Researcher: A proline set in a strand of greasy residues stands out at this site on the target, a bacterial DUF971 domain-containing protein.

The target sequence is: MPIPALIIPLMEEKALRLLWDDDQISTYPFPYLRGWCPCAGCQGHSGDRQFIKVENPQLATIKPVGNYALNLGWHDGHDTGIYTFEFLRTLSEEVAAFNAAAAER

The starting design, a helical minibinder of 94 residues, is: DLFELIAESLDRFLKLLFRRGADDPELKKLYEEYRKEIEEVRKKKGKDRIREIFEVQMKYYKEFRSLSKDPRLIRYASIGIEVVEMFIEKLENQ

In silico complex, binder last:
Amino acid sequence: MPIPALIIPLMEEKALRLLWDDDQISTYPFPYLRGWCPCAGCQGHSGDRQFIKVENPQLATIKPVGNYALNLGWHDGHDTGIYTFEFLRTLSEEVAAFNAAAAER
Amino acid sequence: DLFELIAESLDRFLKLLFRRGADDPELKKLYEEYRKEIEEVRKKKGKDRIREIFEVQMKYYKEFRSLSKDPRLIRYASIGIEVVEMFIEKLENQ
């Protein structure tokens, strides 16, 4: 299982960039990361993943959780999301559609 | 807090580069110098500690890049330099 080798909060670009130890690079816009927050409060229901639109989220904290996840905290005080490296890898595979929509502005 | 996380991430990335370059005796020697210098800076207290950590990391990313014979590792060292420069600039701009 690849793990992050370099964690880069791009605060002006409003994105988190990860360089993985298998040489892959993932870039996650803050609205994308916040929208897919995996915490129970955001997902609420048993079942399908739900994307939640949050206006202009800003990353405030990044805390390692064991050797398997990152806890991301946001400036609005939301800090309950624990993003496993496996989940972040899955999100990286799906981000192209999100980035394509953002680039059309 | 965020700067501490970034310094730890940059340390981990530099160690990864040294591990991938471990067959080169000059890079192996350079790593031992980095370990000694970075540990001394980490023990310091004061407002300039985190900036001094970034300065040491910048030095060793640059020296790694100059000694490495692997173009992939040279590119990754350049990424490390750019990230360190970004966060030094952020410290200065508050």
């Amino acid at each position: 299982m690849p793990i992050p080798a370099l964690i880069i909060p791009l605060m002006e670009e409003k994105a988190l960039r990860l360089l993985w130890d298998d040489d892959q690079i993932s870039t996650y816009p803050f609205p994308y990361l916040r929208g897919w927050c995996p915490c129970a409060g955001c997902q609420g229901h048993s079942g399908d993943r739900q994307f939640i639109k949050v206006e202009n989220p800003q990353l405030a904290t990044i805390k390692p959780v064991g050797n398997y996840a990152l806890n991301l905290g946001w400036h609005d005080g939301h800090d309950t999301g624990i993003y496993t490296f496996e989940f972040l890898r899955t999100l990286s595979e799906e981000v192209a559609a999100f980035n394509a929509a953002a680039a059309e502005r | 807090d965020l700067f501490e996380l970034i310094a730890e991430s940059l340390d981990r990335f530099l160690k990864l580069l040294f591990r991938r370059g471990a067959d080169d005796p000059e890079l192996k020697k350079l790593y031992e110098e980095y370990r000694k210098e970075i540990e001394e800076v980490r023990k310091k207290k004061g407002k300039d500690r985190i900036r001094e950590i970034f300065e040491v990391q910048m030095k060793y990313y640059k020296e790694f890049r100059s000694l490495s014979k692997d173009p992939r590792l040279i590119r990754y060292a350049s990424i490390g330099i750019e990230v360190v420069e970004m966060f030094i600039e952020k410290l200065e701009n508050q």

Modeller: That is target Pro9, and the binder lays its first and fourth helices against the site. All structures and binding effects here are computed, with none measured in a laboratory. Each mutant is compared with the incumbent, the best design so far.

Researcher: Binder Leu5, in the first helix, rests on target Ile62. Does the p.Leu5Met mutant bind more tightly than the incumbent?

Modeller: No, about as tightly, by prediction. Methionine keeps target Ile62 and reaches Pro9, but swapping one greasy side chain for a more flexible one seems to gain nothing. Leucine stays.

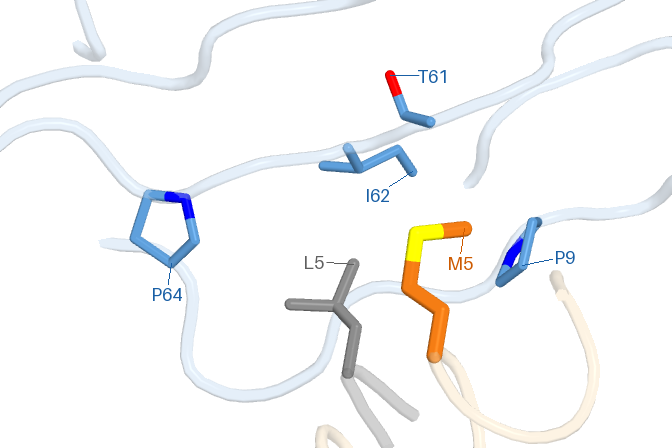
The p.Leu5Met edit near target Pro9, Thr61, Ile62 and Pro64, with the old side chain gray, the new one orange and target residues blue. These views use one predicted model apiece and draw its polar contacts as dashes; the text follows the consensus of the predictions, so the two can differ.

Researcher: Binder Arg20, further along that helix, hydrogen-bonds to the backbone of target Asp21. Would p.Arg20His change binding?

Modeller: Yes, it is predicted to be far weaker, with no reliable placement on the target. Histidine is shorter and mostly uncharged, probably a poor partner for this acidic edge.

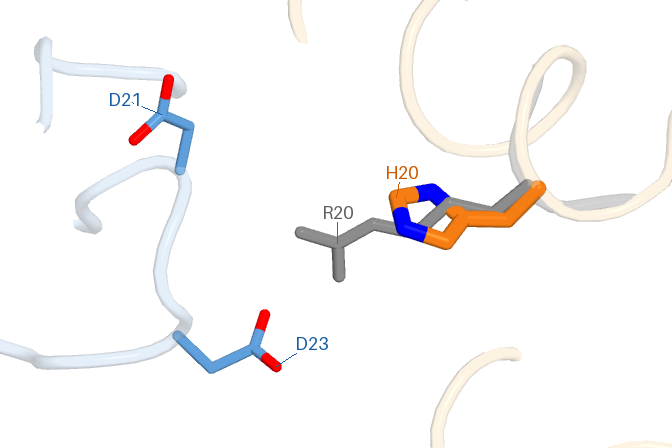
The p.Arg20His edit, laid onto the earlier design's pose, with target Asp21 and Asp23.

Researcher: Binder Phe13 sits against target Ala5, Leu6 and Leu19. Briefly, p.Phe13Leu and binding?

Modeller: Impairs it, in the prediction. Leucine holds target Leu6 and Leu19 but loses Ala5, while binder Tyr76 gains a hydrogen bond to the target's Asp23 backbone. The patch seems to need a ring's breadth.

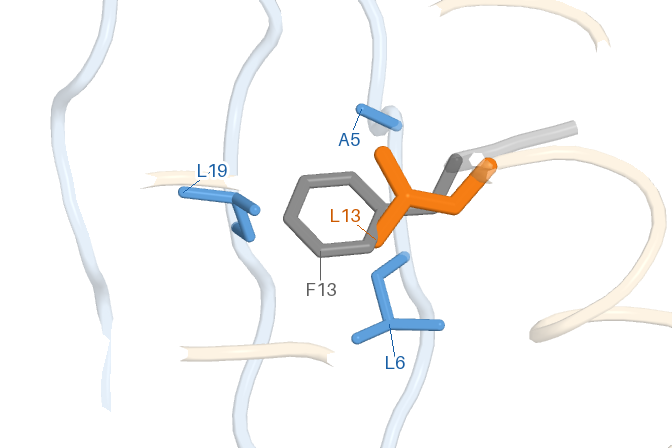
The p.Phe13Leu edit with target Ala5, Leu6 and Leu19.

Researcher: Next, p.Phe13Met comes with p.Phe87Val, whose old ring, in the fourth helix, lies on target Pro9. Does this mutant bind more tightly?

Modeller: No, much less tightly as modelled, and its position is uncertain. Removing both rings probably strips away too much nonpolar surface, though I cannot divide the blame.

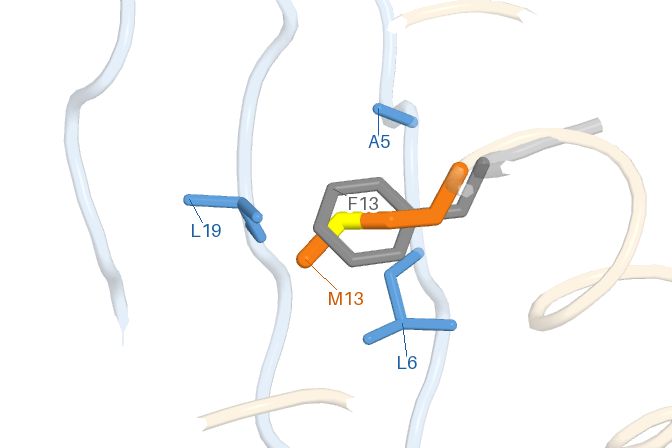
The p.Phe13Met edit with target Ala5, Leu6 and Leu19.

Researcher: Would p.Leu5Met with p.Phe13Tyr, at the contacts with target Ile62 and the Leu6 patch, make a difference?

Modeller: Essentially none is predicted, so neither is kept. Tyrosine retains phenylalanine's partners, and methionine touches target Ile7, Pro9 and Ile62. Binder Leu16 gains target Asp21, and binder Ile79 replaces Tyr76 on target Leu19. Since methionine alone is neutral, position 13 appears to tolerate another ring.

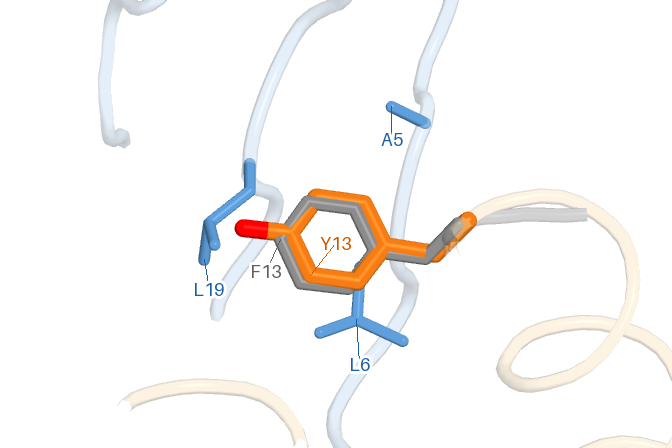
The p.Phe13Tyr edit with target Ala5, Leu6 and Leu19.

Researcher: Back to the hydrogen bond with target Asp21. What does p.Arg20Lys do to binding?

Modeller: It lowers the predicted affinity. Lysine forms a salt bridge with target Asp23 but gives up the backbone bond. Charge alone seems insufficient, and arginine's longer reach and forked tip may matter.

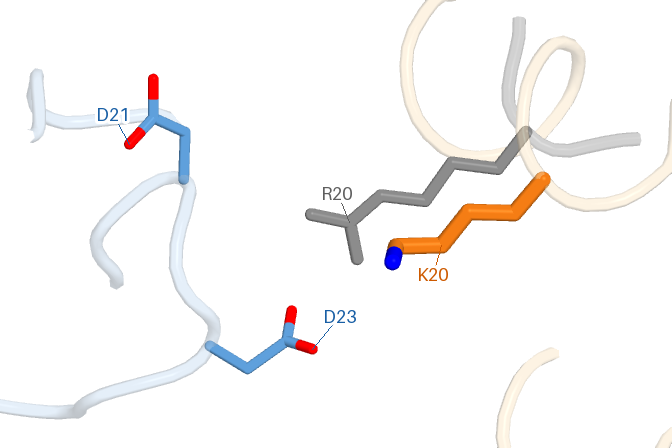
The p.Arg20Lys edit with target Asp21 and Asp23.

Researcher: Binder Arg12 only grazes target Pro4, as binder Ile79 does target Leu6. Is binding tighter with p.Arg12Glu and p.Ile79Ser?

Modeller: No, it is computed to be far weaker, with no dependable pose. Glutamate brings negative charge toward an acidic target, and serine puts a small polar group beside a greasy patch. Either could be responsible.

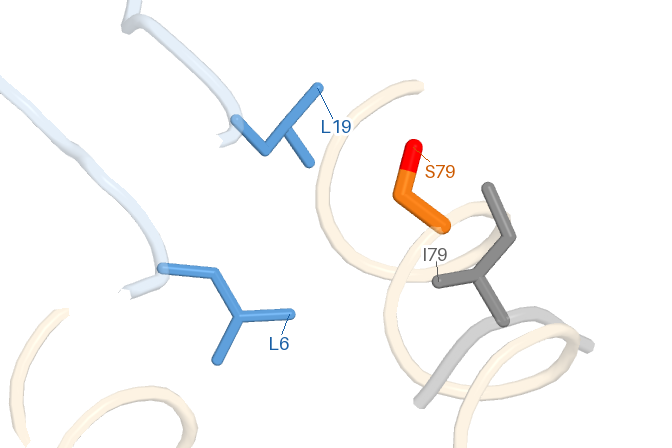
The p.Ile79Ser edit with target Leu6 and Leu19.

Researcher: Binder Ser9 hydrogen-bonds to the backbone of target Ile7. Would p.Ser9Met alter binding?

Modeller: Yes, the prediction is weaker, and the placement is doubtful. Methionine has no hydroxyl to offer the strand, and its length may crowd a close approach.

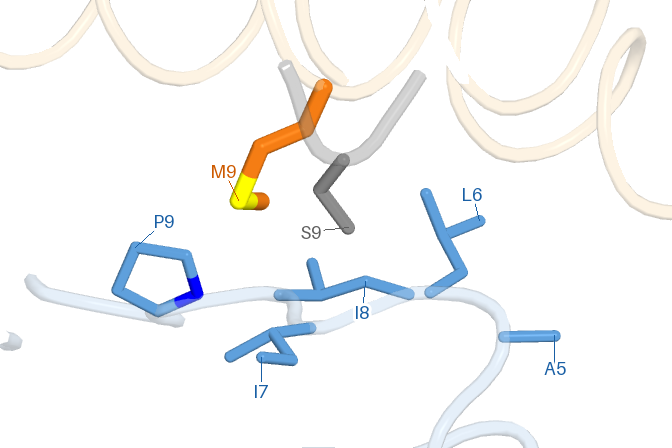
The p.Ser9Met edit with target Ala5, Leu6, Ile7, Ile8 and Pro9.

Researcher: Binder Lys44, in a loop, has no lasting target contact, while Phe87 lies on target Pro9. Briefly, p.Lys44Leu with p.Phe87Trp?

Modeller: Improves predicted binding, and both edits enter the incumbent. Tryptophan covers target Pro9 and extends to Met11, and binder Leu2 gains target Ala60. Leu44 makes no steady contact either. The broader ring is the plausible cause, but the edits are not separated.

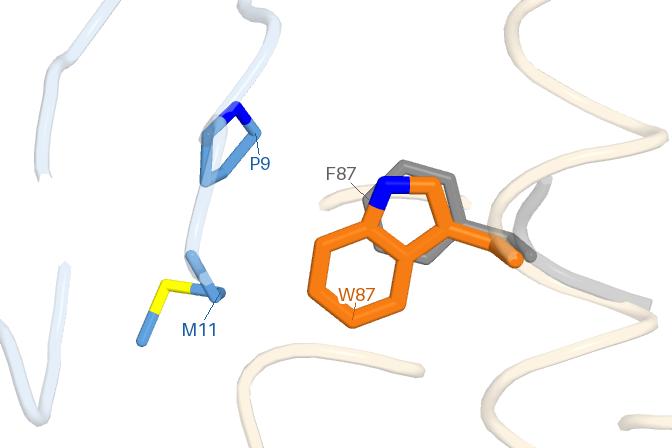
The p.Phe87Trp edit with target Pro9 and Met11.

Researcher: Binder Leu16, in the first helix, brushes target Ala5. Does p.Leu16Phe bind more tightly than this incumbent?

Modeller: No, far less tightly in the model, so leucine stays. The ring does settle against target Ala5 and Asp21, and those contacts leave the loss unexplained.

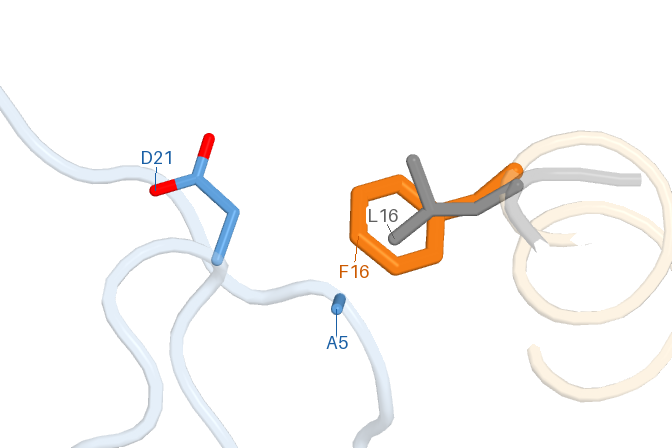
The p.Leu16Phe edit with target Ala5 and Asp21.

Researcher: Asp1, at the binder's tip, lightly touches target Thr61. Would p.Asp1Val make any difference?

Modeller: Yes, predicted binding is much weaker, with no trustworthy pose. So faint a contact hardly explains that. Aspartate often stabilizes the start of a helix, which valine does poorly, but this is conjecture.

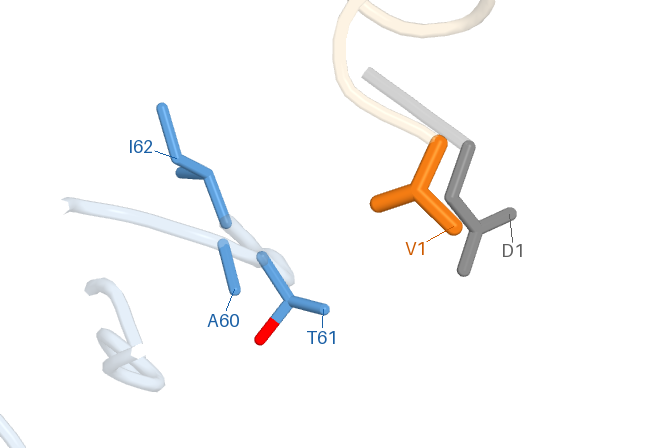
The p.Asp1Val edit with target Ala60, Thr61 and Ile62.

Researcher: Binder Leu10 leans on target Leu6, beside binder Phe13 on its greasy patch. What of p.Leu10Phe with p.Phe13Glu?

Modeller: They severely impair modelled binding and leave the arrangement unresolved. Burying a charge among nonpolar residues is usually costly, so I suspect glutamate, though the new ring might also crowd the interface.

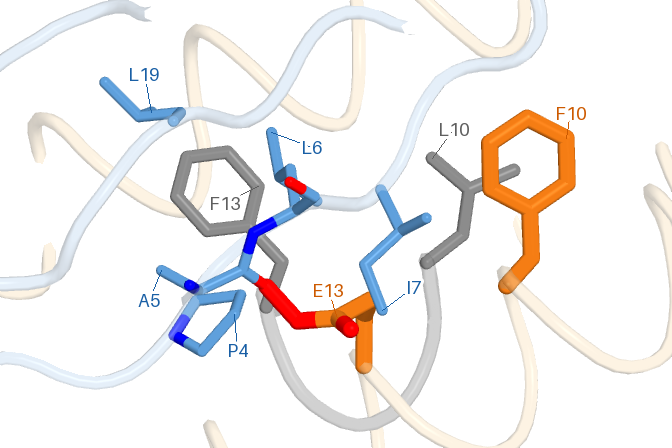
The p.Leu10Phe and p.Phe13Glu edits with target Pro4, Ala5, Leu6, Ile7 and Leu19.

Researcher: Binder Leu5 still rests on target Ile62. Does p.Leu5Phe bind more tightly?

Modeller: Yes, more tightly by prediction, and it becomes the incumbent. The ring spans target Ile7, Ile62 and Pro64, although binder Leu10 loses target Leu6. A broad, rigid side chain appears to fill the space between these strands better than leucine or methionine.

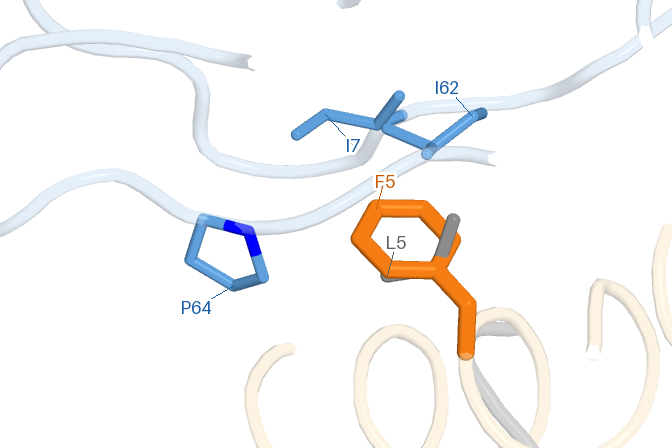
The p.Leu5Phe edit with target Ile7, Ile62 and Pro64.

Researcher: Binder Trp87 covers target Pro9 and Met11. Would p.Trp87Met change binding?

Modeller: Yes, it is expected to be far weaker. Methionine loses target Met11 and scarcely reaches Pro9. Binder Leu10 and Tyr76 pick up packing on target Leu6 and Asp23, respectively, without making up for it. A flat aromatic face seems to suit the proline.

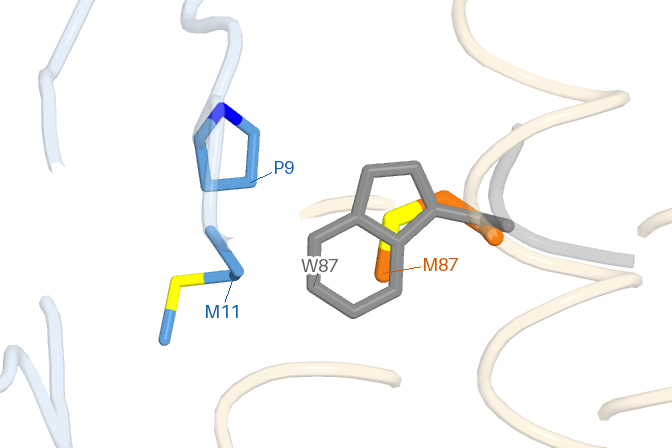
The p.Trp87Met edit with target Pro9 and Met11.

Researcher: Binder Leu16 still just brushes target Ala5. Briefly, p.Leu16Phe on the present incumbent?

Modeller: Improves predicted binding, and it is carried forward. The ring again meets target Ala5 and Asp21, but now binder Arg12 hydrogen-bonds to the target's Pro4 backbone and binder Arg20 forms a salt bridge with target Asp23. The only sequence difference from the earlier mutant is binder Phe5, which may seat the helix so that this ring fits.

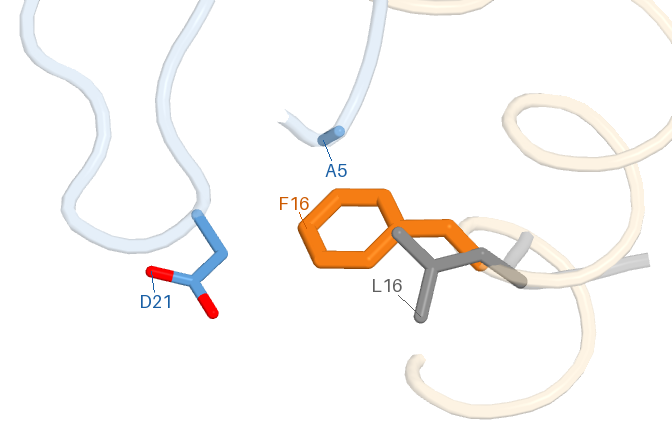
The p.Leu16Phe edit with target Ala5 and Asp21.

Researcher: Binder Phe5 spans target Ile7, Ile62 and Pro64. Does p.Phe5Met bind more tightly?

Modeller: No, less tightly as computed. Methionine trades target Pro64 for Pro9, and binder Arg12 loses its bond to target Pro4. That fits the idea that position 5 influences how the whole helix sits.

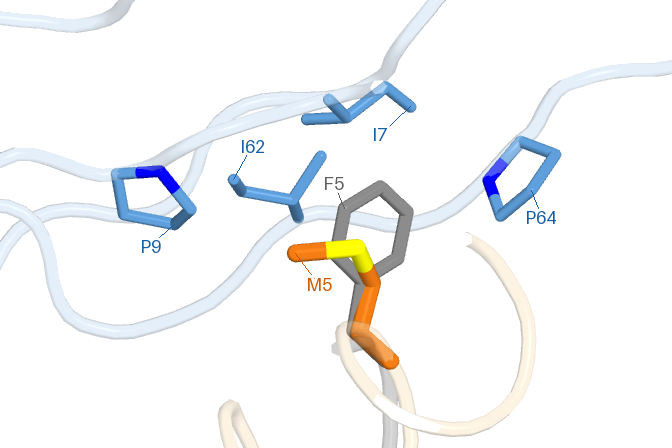
The p.Phe5Met edit with target Ile7, Pro9, Ile62 and Pro64.

Researcher: Binder Arg72, in the fourth helix, forms a salt bridge with target Asp23. Would p.Arg72Leu together with p.Phe5Met differ from the incumbent?

Modeller: No, predicted binding is essentially unchanged, and the incumbent stands. Methionine makes the same trade, the Arg12 bond again goes, and leucine hardly touches target Asp23. Leucine apparently offsets methionine's cost, though the contacts do not show how.

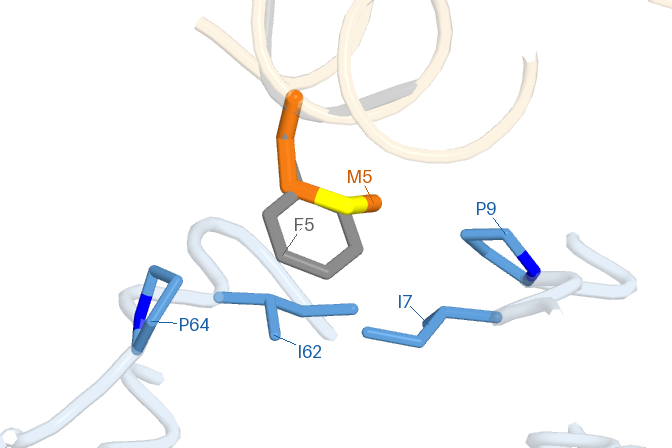
The p.Phe5Met edit with target Ile7, Pro9, Ile62 and Pro64.

Researcher: Binder Val41, in the second helix, has no steady target contact. Briefly, p.Val41Ala and binding?

Modeller: No real effect is predicted, so valine stays. Alanine also keeps clear of the target, and the binder's fold presumably tolerates the smaller group.

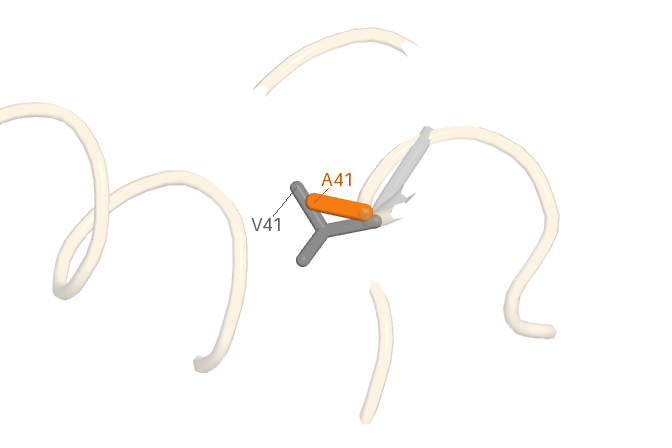
The p.Val41Ala edit, with no target residue close enough to draw.

Researcher: Binder Glu55, in the third helix, also lacks a steady contact. Does p.Glu55Lys, joined to p.Phe5Met between the target's strands, tighten binding?

Modeller: No, the model has it weaker. Lysine finds no lasting partner, methionine again misses target Pro64, and the Arg12 bond is lost. This resembles p.Phe5Met alone, so the charge reversal probably adds little.

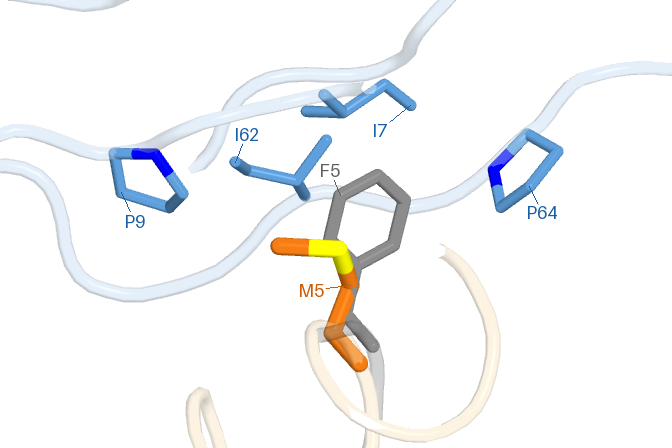
The p.Phe5Met edit with target Ile7, Pro9, Ile62 and Pro64.

Researcher: Which design comes out best overall?

Modeller: The one carrying p.Leu5Phe, p.Leu16Phe, p.Lys44Leu and p.Phe87Trp. It is predicted to bind far better than the start, through a confidently modelled interface.

Its sequence is: DLFEFIAESLDRFLKFLFRRGADDPELKKLYEEYRKEIEEVRKLKGKDRIREIFEVQMKYYKEFRSLSKDPRLIRYASIGIEVVEMWIEKLENQ

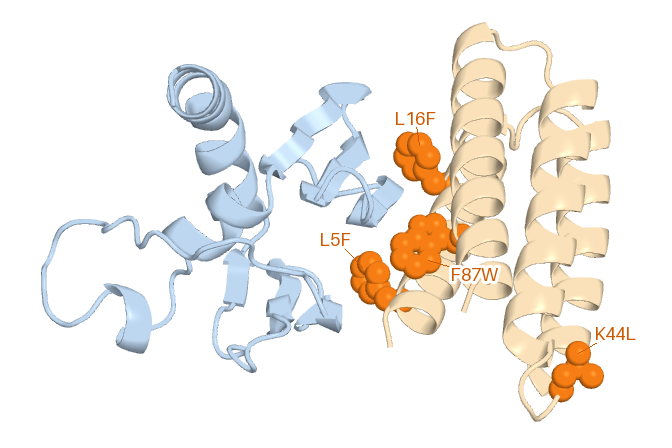
The final complex, target pale blue and binder pale orange, with side chains that differ from the start as orange spheres.

Researcher: So what does this target want from a binder?

Modeller: The predictions favor aromatic rings along its greasy strands: binder Phe5 against target Ile7, Ile62 and Pro64, binder Phe13, or perhaps tyrosine, on target Ala5, Leu6 and Leu19, and binder Trp87 over target Pro9 and Met11. Binder Phe16 is favored with Phe5 present, but not with Leu5. Binder Leu2, Ile6, Tyr76, Val83, Met86 and Lys90 complete the packing, though no edit probes them.

They also favor polar anchors: a small Ser9 bonding to the target's Ile7 backbone, and Arg20 serving target Asp21 and Asp23. Binder Arg12 adds a backbone bond, while the Arg72 salt bridge appears dispensable, at least alongside Met5.

They argue against trading those rings for smaller side chains, putting bulk at binder position 9, replacing Arg20 with lysine or histidine, or turning Asp1 into valine. Acids at binder positions 12 and 13 also look unwise, although each appears only with a second edit.